Biochemist: The target is a transcriptional regulator, or possibly one domain of it: MKYHEMTKNYIFREFECGLTVEQAAELCLKTVRTVKDWDKGKTIPPECKRLMRMTKGRELSSSEQWEHFKMHHDRLELPTGQLVTAQQVLTGIALLEIGALTDLEAAGQVLKYARALKEMM

The starting minibinder is: SSAEQIREFISSLDSELKGAVGDPNLSISEKLRLHLKIVMKYIIKADETENEDVRNTIMKKMFSVVEDYAEKLYEQAIEKEEAENQ

Here is the predicted structure of the unmutated complex.
Amino acid sequence: MKYHEMTKNYIFREFECGLTVEQAAELCLKTVRTVKDWDKGKTIPPECKRLMRMTKGRELSSSEQWEHFKMHHDRLELPTGQLVTAQQVLTGIALLEIGALTDLEAAGQVLKYARALKEMM
Amino acid sequence: SSAEQIREFISSLDSELKGAVGDPNLSISEKLRLHLKIVMKYIIKADETENEDVRNTIMKKMFSVVEDYAEKLYEQAIEKEEAENQ
Repeated sequence: MKYHEMTKNYIFREFECGLTVEQAAELCLKTVRTVKDWDKGKTIPPECKRLMRMTKGRELSSSEQWEHFKMHHDRLELPTGQLVTAQQVLTGIALLEIGALTDLEAAGQVLKYARALKEMM
Repeated sequence: SSAEQIREFISSLDSELKGAVGDPNLSISEKLRLHLKIVMKYIIKADETENEDVRNTIMKKMFSVVEDYAEKLYEQAIEKEEAENQ
């Protein structure tokens, strides 16, 4: 689509929210056809607009400890700018906890995390 | 090829983990840390992989490795505790 043919809704989805047509459809529980209709000028339902805005990097909490953490669509942005998945967070916590447990407790906890990782798929 | 690179990645990590789990010079804590570090390498590699089929192959191997070796290390921890209680 040429730039001068871009609707307000296309600019909102593509440039303001940074979502592909497929991502917006999945996020809003709509079809790809419906999102393409929005791009052509059909009104985006207000609840869908709110969901689409929520995928932009946003603060997790007003607490000072969380000030530099941001939530993107399916990833957490760390203060270093690194983006991590939920699986990376779980695995990292498991690594940290090993040092605070007995060998049997640690092995049991690692087994629980291993099973939790399988279920997240 | 890309497929060969993925097979080599998987083979290298599997060999490293298998070697560590069987190493009598490593504590159970050290083995558990290595196990989780290897899991992290799989997760990061899968996340970097754009091709969905290749990504699923990496994750499928990781799930096979993750639980199997976690169970083996749990058994070693039980055996160690039982030996210490005798």

Where do they meet?

Structural biologist: The binder's second and third helices lie against a mostly helical stretch of the target, from Gln87 to Met121. There the target offers nonpolar side chains such as Ile98, Leu104, Val110 and Leu111, with charged Arg75, Asp103, Arg115 and Lys118 also at the site. All structures and binding changes here are computed predictions, not measurements.

Biochemist: Each step alters the best binder so far, our template. Would p.Leu13Val compromise its hold?

Structural biologist: Unlikely; the predicted hold stays about the same. This first-helix position has no steady target contact with either leucine or the smaller valine. The template keeps leucine.

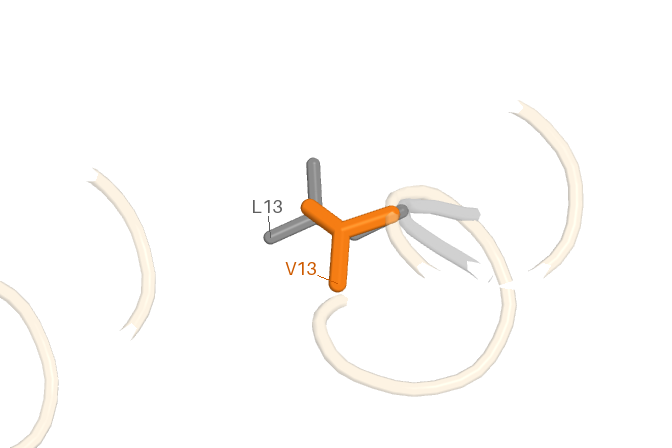
The p.Leu13Val swap, old side chain gray and new orange, with no target residue (blue in other close-ups) near enough to draw. Throughout, dashed lines are the polar contacts of just the one model drawn; some don't hold up in repeat predictions, and the text doesn't count them.

Biochemist: Does p.Ile28Leu + p.Leu32Lys + p.Glu81Tyr undermine what the template does well?

Structural biologist: Yes, predicted binding weakens, so the template stands. Binder Ile28 rests against target Asp103, Leu32 against target Ala106, Ala107 and Val110, and Glu81 grazes target Leu104. The variant cannot be placed reliably. Burying lysine's charge in a nonpolar patch may be costly, but that swap isn't isolated.

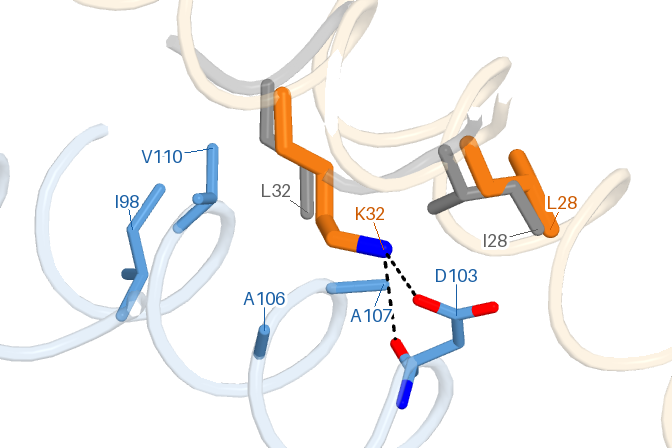
The p.Ile28Leu + p.Leu32Lys swaps with target Ile98, Asp103, Ala106, Ala107 and Val110.

Biochemist: Does p.Arg33Lys weaken the interaction?

Structural biologist: No, the modelled interaction is essentially unaffected. Both side chains are long and positive, and both reach from the second helix to target Ile98. The swap isn't adopted in this step.

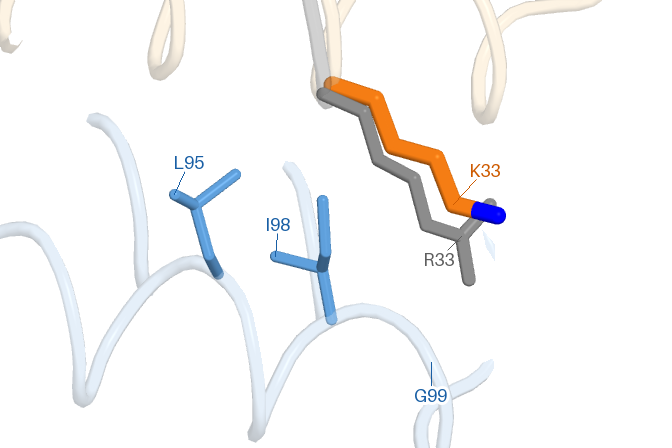
The p.Arg33Lys swap with target Leu95, Ile98 and Gly99.

Biochemist: What happens to affinity with p.Lys37Met + p.Asp47Trp + p.Glu67Trp?

Structural biologist: Predicted affinity falls, and the set is dropped. Binder Lys37 only brushes target Leu95, but Asp47 forms a salt bridge with target Arg75, and Glu67 with target Arg115 and Lys118. Bulky, neutral tryptophans cannot replace those charge pairs. That is a plausible cause, though the variant's position is uncertain.

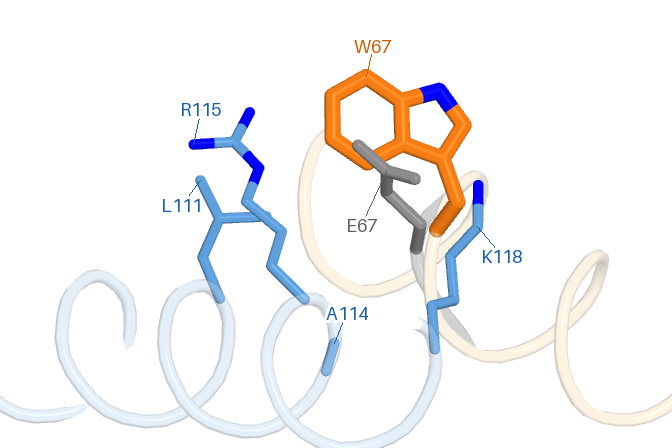
The p.Glu67Trp swap, laid onto the template's pose, with target Leu111, Ala114, Arg115 and Lys118.

Biochemist: Is the p.Ala70Met variant tighter or looser than the template?

Structural biologist: Looser, by prediction, so alanine stays. Binder Ala70, in the third helix, tucks against target Leu111. With methionine, no dependable arrangement emerges, suggesting too little room for a long side chain.

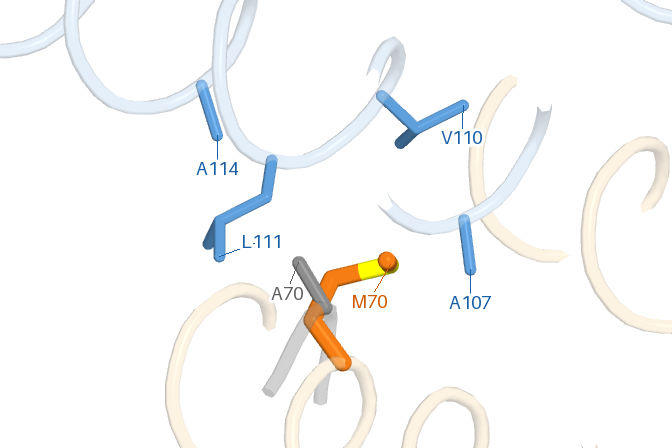
The p.Ala70Met swap with target Ala107, Val110, Leu111 and Ala114.

Biochemist: What does p.Lys37Gln do to binding?

Structural biologist: Nothing notable; computed binding holds steady. Neutral glutamine skims target Leu95 just as lysine does, so the charge seems dispensable. Elsewhere, binder Met62 picks up target Leu117 without evident benefit. The template is unchanged.

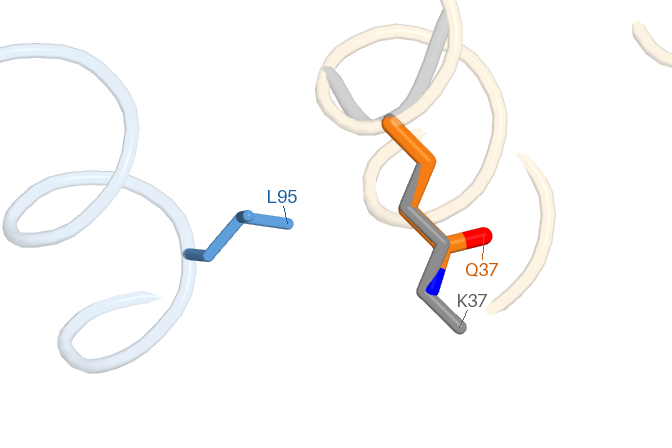
The p.Lys37Gln swap with target Leu95.

Biochemist: Would p.Glu16Asp + p.Glu79Ala + p.Glu81His compromise the hold?

Structural biologist: Unlikely; the hold is predicted to tighten, and this becomes the template. Near the end of the binder's third helix, His81 settles against target Leu104, which glutamate hardly reaches. A ring may cover leucine better than a carboxylate does. Binder positions 16 and 79 make no steady target contact before or after, but could contribute indirectly.

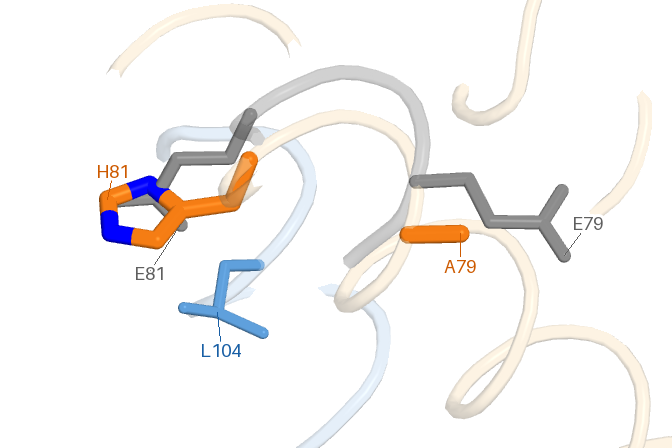
The p.Glu79Ala + p.Glu81His swaps with target Leu104.

Biochemist: Does p.Ala70Met undermine this new template?

Structural biologist: Yes, expected binding weakens, and alanine stays. Binder Ala70 now touches target Val110 as well as Leu111, while the methionine variant again lacks a convincing placement. Crowding remains the likely reason.

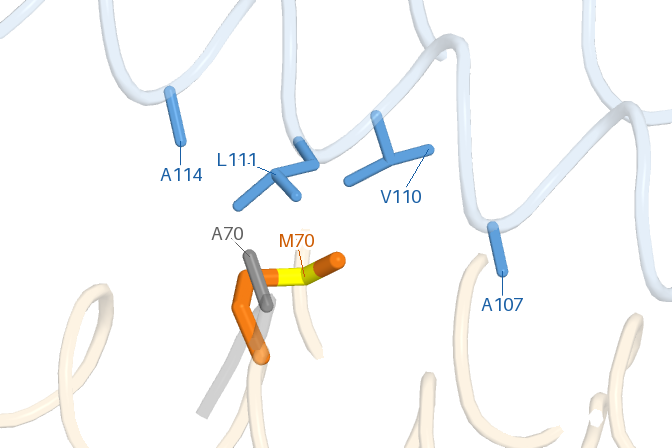
The p.Ala70Met swap with target Ala107, Val110, Leu111 and Ala114.

Biochemist: Does p.Ser29Tyr + p.Asp47Gln + p.Glu67Met + p.Tyr74Ser weaken the interaction?

Structural biologist: Yes, the predicted interaction weakens greatly, and none is kept. The binder gives up the charges that pair with target Arg75, Arg115 and Lys118. It also loses the Tyr74 ring, which spans target Leu104, Ala107, Gly108 and Leu111, and adds bulk where its Ser29 skirts target Ile98 and Asp103. Any of these could hurt, and the variant's own contacts are unresolved.

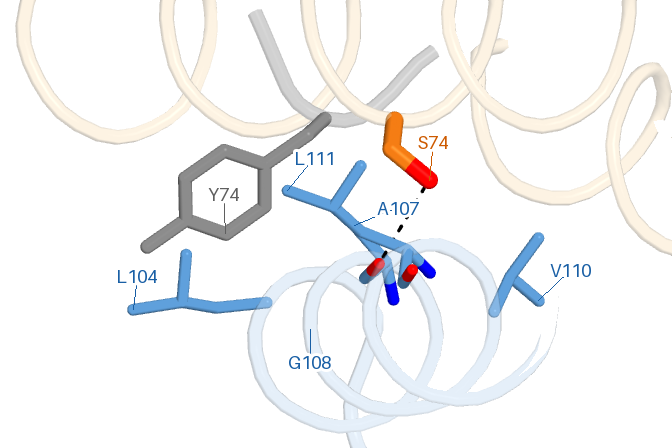
The p.Tyr74Ser swap with target Leu104, Ala107, Gly108, Val110 and Leu111.

Biochemist: What happens to affinity with p.Lys37Ile + p.Glu67Phe + p.Lys80Asp?

Structural biologist: Computed affinity falls, so the template stands. Binder Lys37 is marginal beside target Leu95, but phenylalanine at 67 cannot form salt bridges with target Arg115 and Lys118. Binder Lys80 pairs with target Asp103, which aspartate could repel. With no trustworthy pose for the variant, poorer charge matching is only an inference.

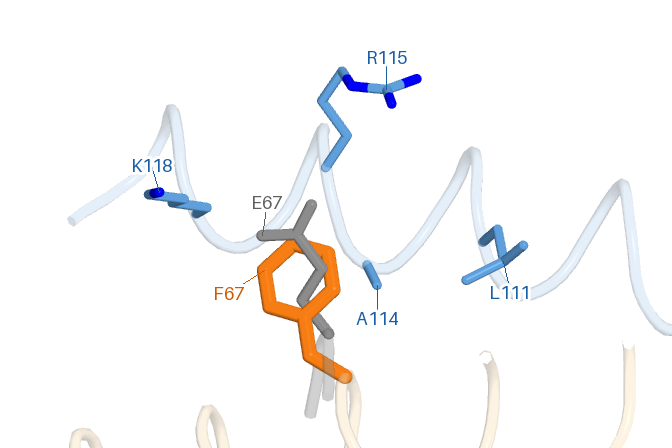
The p.Glu67Phe swap with target Leu111, Ala114, Arg115 and Lys118.

Biochemist: Is the p.Tyr69His variant tighter or looser?

Structural biologist: Much tighter in the prediction, and it becomes the template. Yet neither residue at this third-helix position steadily touches the target. Elsewhere, binder Val39, Met59 and Lys60 gain contacts with target Thr91, Gln87 and Met121, respectively, while binder Arg33, Leu36 and Val66 lose their packing against target Ile98, Thr91 and Ala114. The smaller ring might let the helices settle differently, but the contacts don't explain so large a gain.

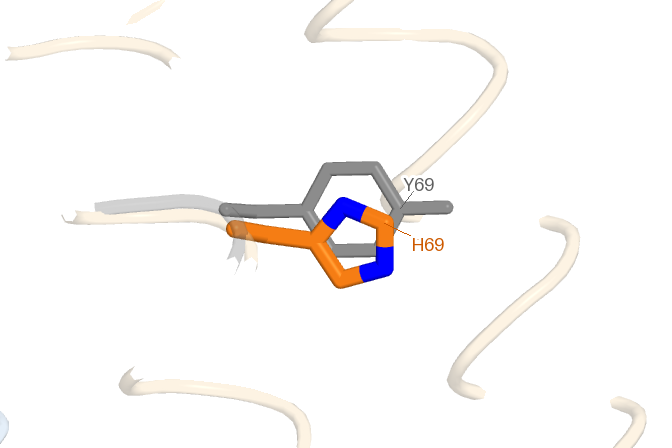
The p.Tyr69His swap, with no target residue near enough to draw.

Biochemist: What does p.Asn51Asp + p.Met59Lys + p.Tyr74Lys + p.His81Lys do to binding?

Structural biologist: It sharply weakens predicted binding, and the set is discarded. Lysine at binder position 74 keeps target Ala107 and Leu111 but loses Leu104 and Gly108. At 81 it only grazes target Leu104, and at 59 it keeps target Met121 but loses Gln87. Binder loop position 51 makes no steady contact either way.

Among other shifts, binder Asp47 trades its salt bridge with target Arg75 for a hydrogen bond to target Thr85. Flexible, charged lysines probably cover target Leu104 less well than rings do, though no single swap can be blamed.

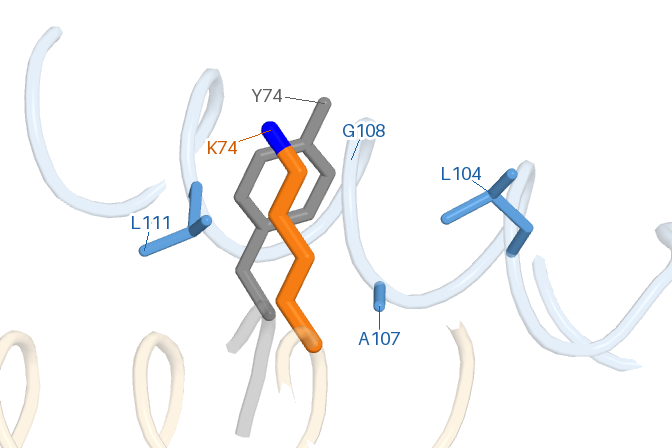
The p.Tyr74Lys swap with target Leu104, Ala107, Gly108 and Leu111.

Biochemist: Would p.Ile28Arg + p.Ser29Asn + p.Ile43Gln + p.Met59Tyr compromise the hold?

Structural biologist: Yes, the modelled hold loosens, so the template stays. Binder Asn29 gains a hydrogen bond to the backbone of target Ile98, and binder Gln43 gains one to target Thr91 while lying against Gln87 and Gln88. Binder Arg28 still meets target Asp103, but binder Lys80 loses its salt bridge there. Binder Tyr59 keeps target Met121 and loses Gln87. The new hydrogen bonds may not repay those losses and the cost of stripping water from polar groups.

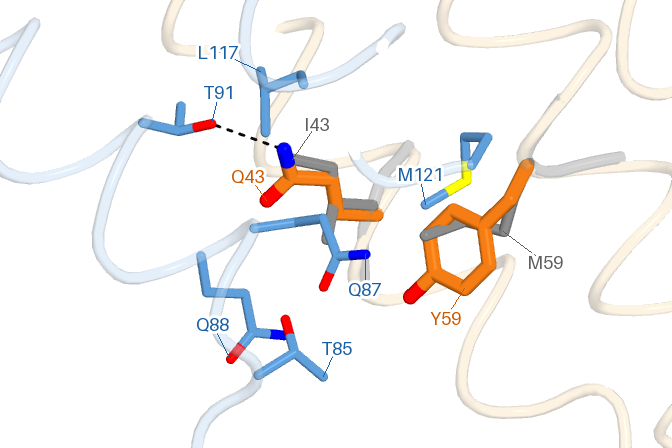
The p.Ile43Gln + p.Met59Tyr swaps with target Gln87, Gln88, Thr91 and Met121.

Biochemist: Does p.Leu32Ala + p.Arg33Lys + p.His35Phe + p.Lys37Glu undermine the template?

Structural biologist: No, it builds on it, with stronger predicted binding, and all these second-helix swaps are carried forward. Binder Ala32 keeps target Ala106, gives up Ala107 and Val110, and gains Ile98. Binder Phe35 presses against target Val110, which histidine scarcely reaches. Binder Lys33 sits against target Ile98, while Glu37 eases off target Leu95.

Binder Ser29 now forms hydrogen bonds with target Asp103, although contacts are lost elsewhere, including the salt bridge from binder Asp47 to target Arg75. Shrinking one side chain while enlarging a neighbour may seat the helix better, but the credit belongs to the set.

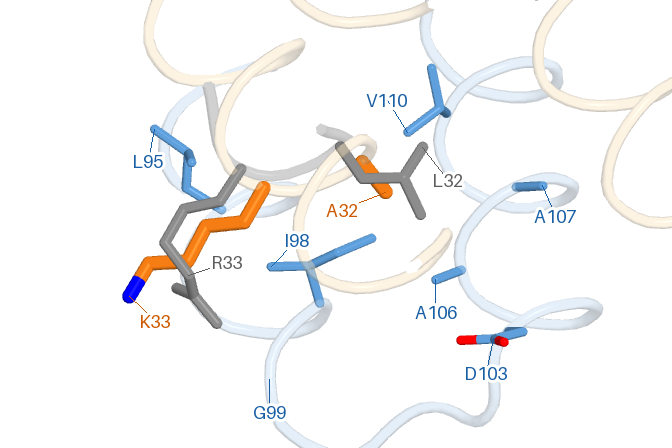
The p.Leu32Ala + p.Arg33Lys swaps with target Leu95, Ile98, Asp103, Ala106, Ala107 and Val110.

Biochemist: Does p.Ala70Tyr weaken the interaction?

Structural biologist: Yes, the predicted loss is large, and alanine stays. Its methyl group fits against target Val110 and Leu111, whereas the tyrosine variant has no reliable docking. As with methionine, the side chain is probably too big.

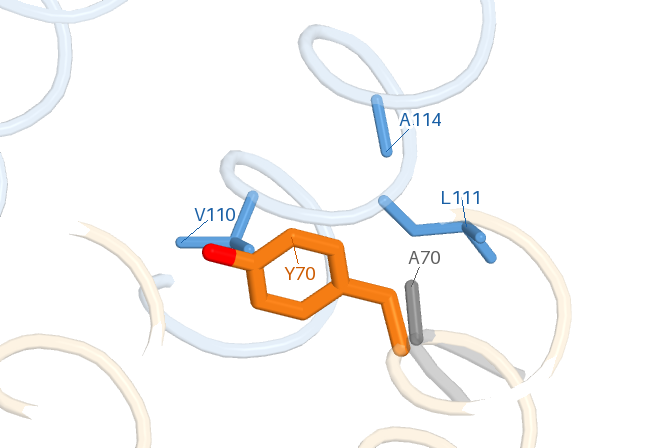
The p.Ala70Tyr swap with target Val110, Leu111 and Ala114.

Biochemist: What happens to affinity with p.Ala20Val?

Structural biologist: Expected affinity holds steady, and the swap isn't kept. Neither residue at this first-helix position makes lasting target contact. Binder Ser29 loses its hydrogen bond to the backbone of target Asp103, apparently at little cost.

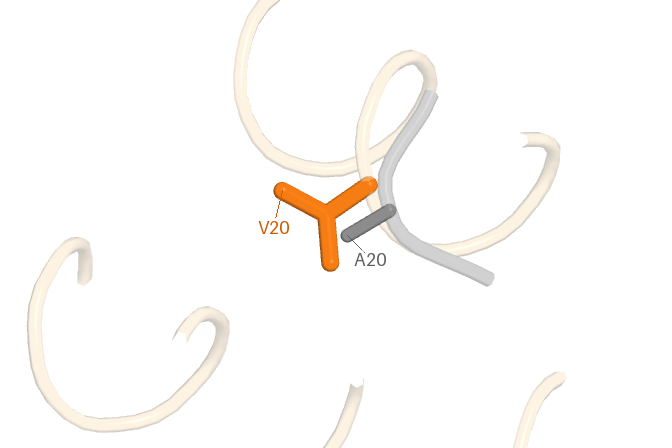
The p.Ala20Val swap, with no target residue near enough to draw.

Biochemist: Which design comes out best overall?

Structural biologist: The one carrying p.Glu16Asp + p.Leu32Ala + p.Arg33Lys + p.His35Phe + p.Lys37Glu + p.Tyr69His + p.Glu79Ala + p.Glu81His. It is predicted to bind far better than the start, with a confidently modelled interface.

Its sequence is: SSAEQIREFISSLDSDLKGAVGDPNLSISEKAKLFLEIVMKYIIKADETENEDVRNTIMKKMFSVVEDHAEKLYEQAIAKHEAENQ

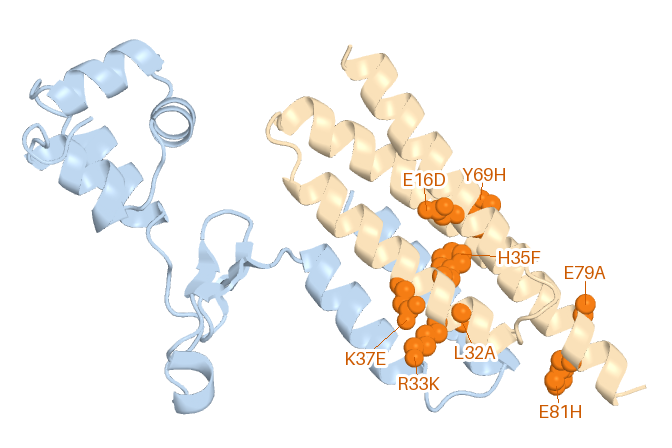
The final complex, target pale blue and binder pale orange, with side chains that differ from the start as orange spheres.

Biochemist: So what does this target want from a binder?

Structural biologist: The predictions favor a closely fitted nonpolar core. On the binder's second helix, small Ala32 and larger Phe35 and Leu36 together cover target Ile98, Ala106 and Val110, while Met40 and Ile43 meet target Gln88 and Thr91. On the third, Phe63 lies against target Leu117 and Met121, little Ala70 against target Val110 and Leu111, and the rings of Tyr74 and His81 against target Leu104.

Around that core, they favor matched polar partners: binder Glu67 for target Arg115 and Lys118, and binder Ser29 and Lys80 for target Asp103. Histidine at binder position 69 is strongly favored too, for reasons the contacts leave open.

The clearest thing to avoid is bulk at binder position 70. Replacing binder Glu67 with a nonpolar residue, stripping the ring from Tyr74, or putting lysine against the target's nonpolar patches also looks unfavorable, though that evidence comes only from combined swaps.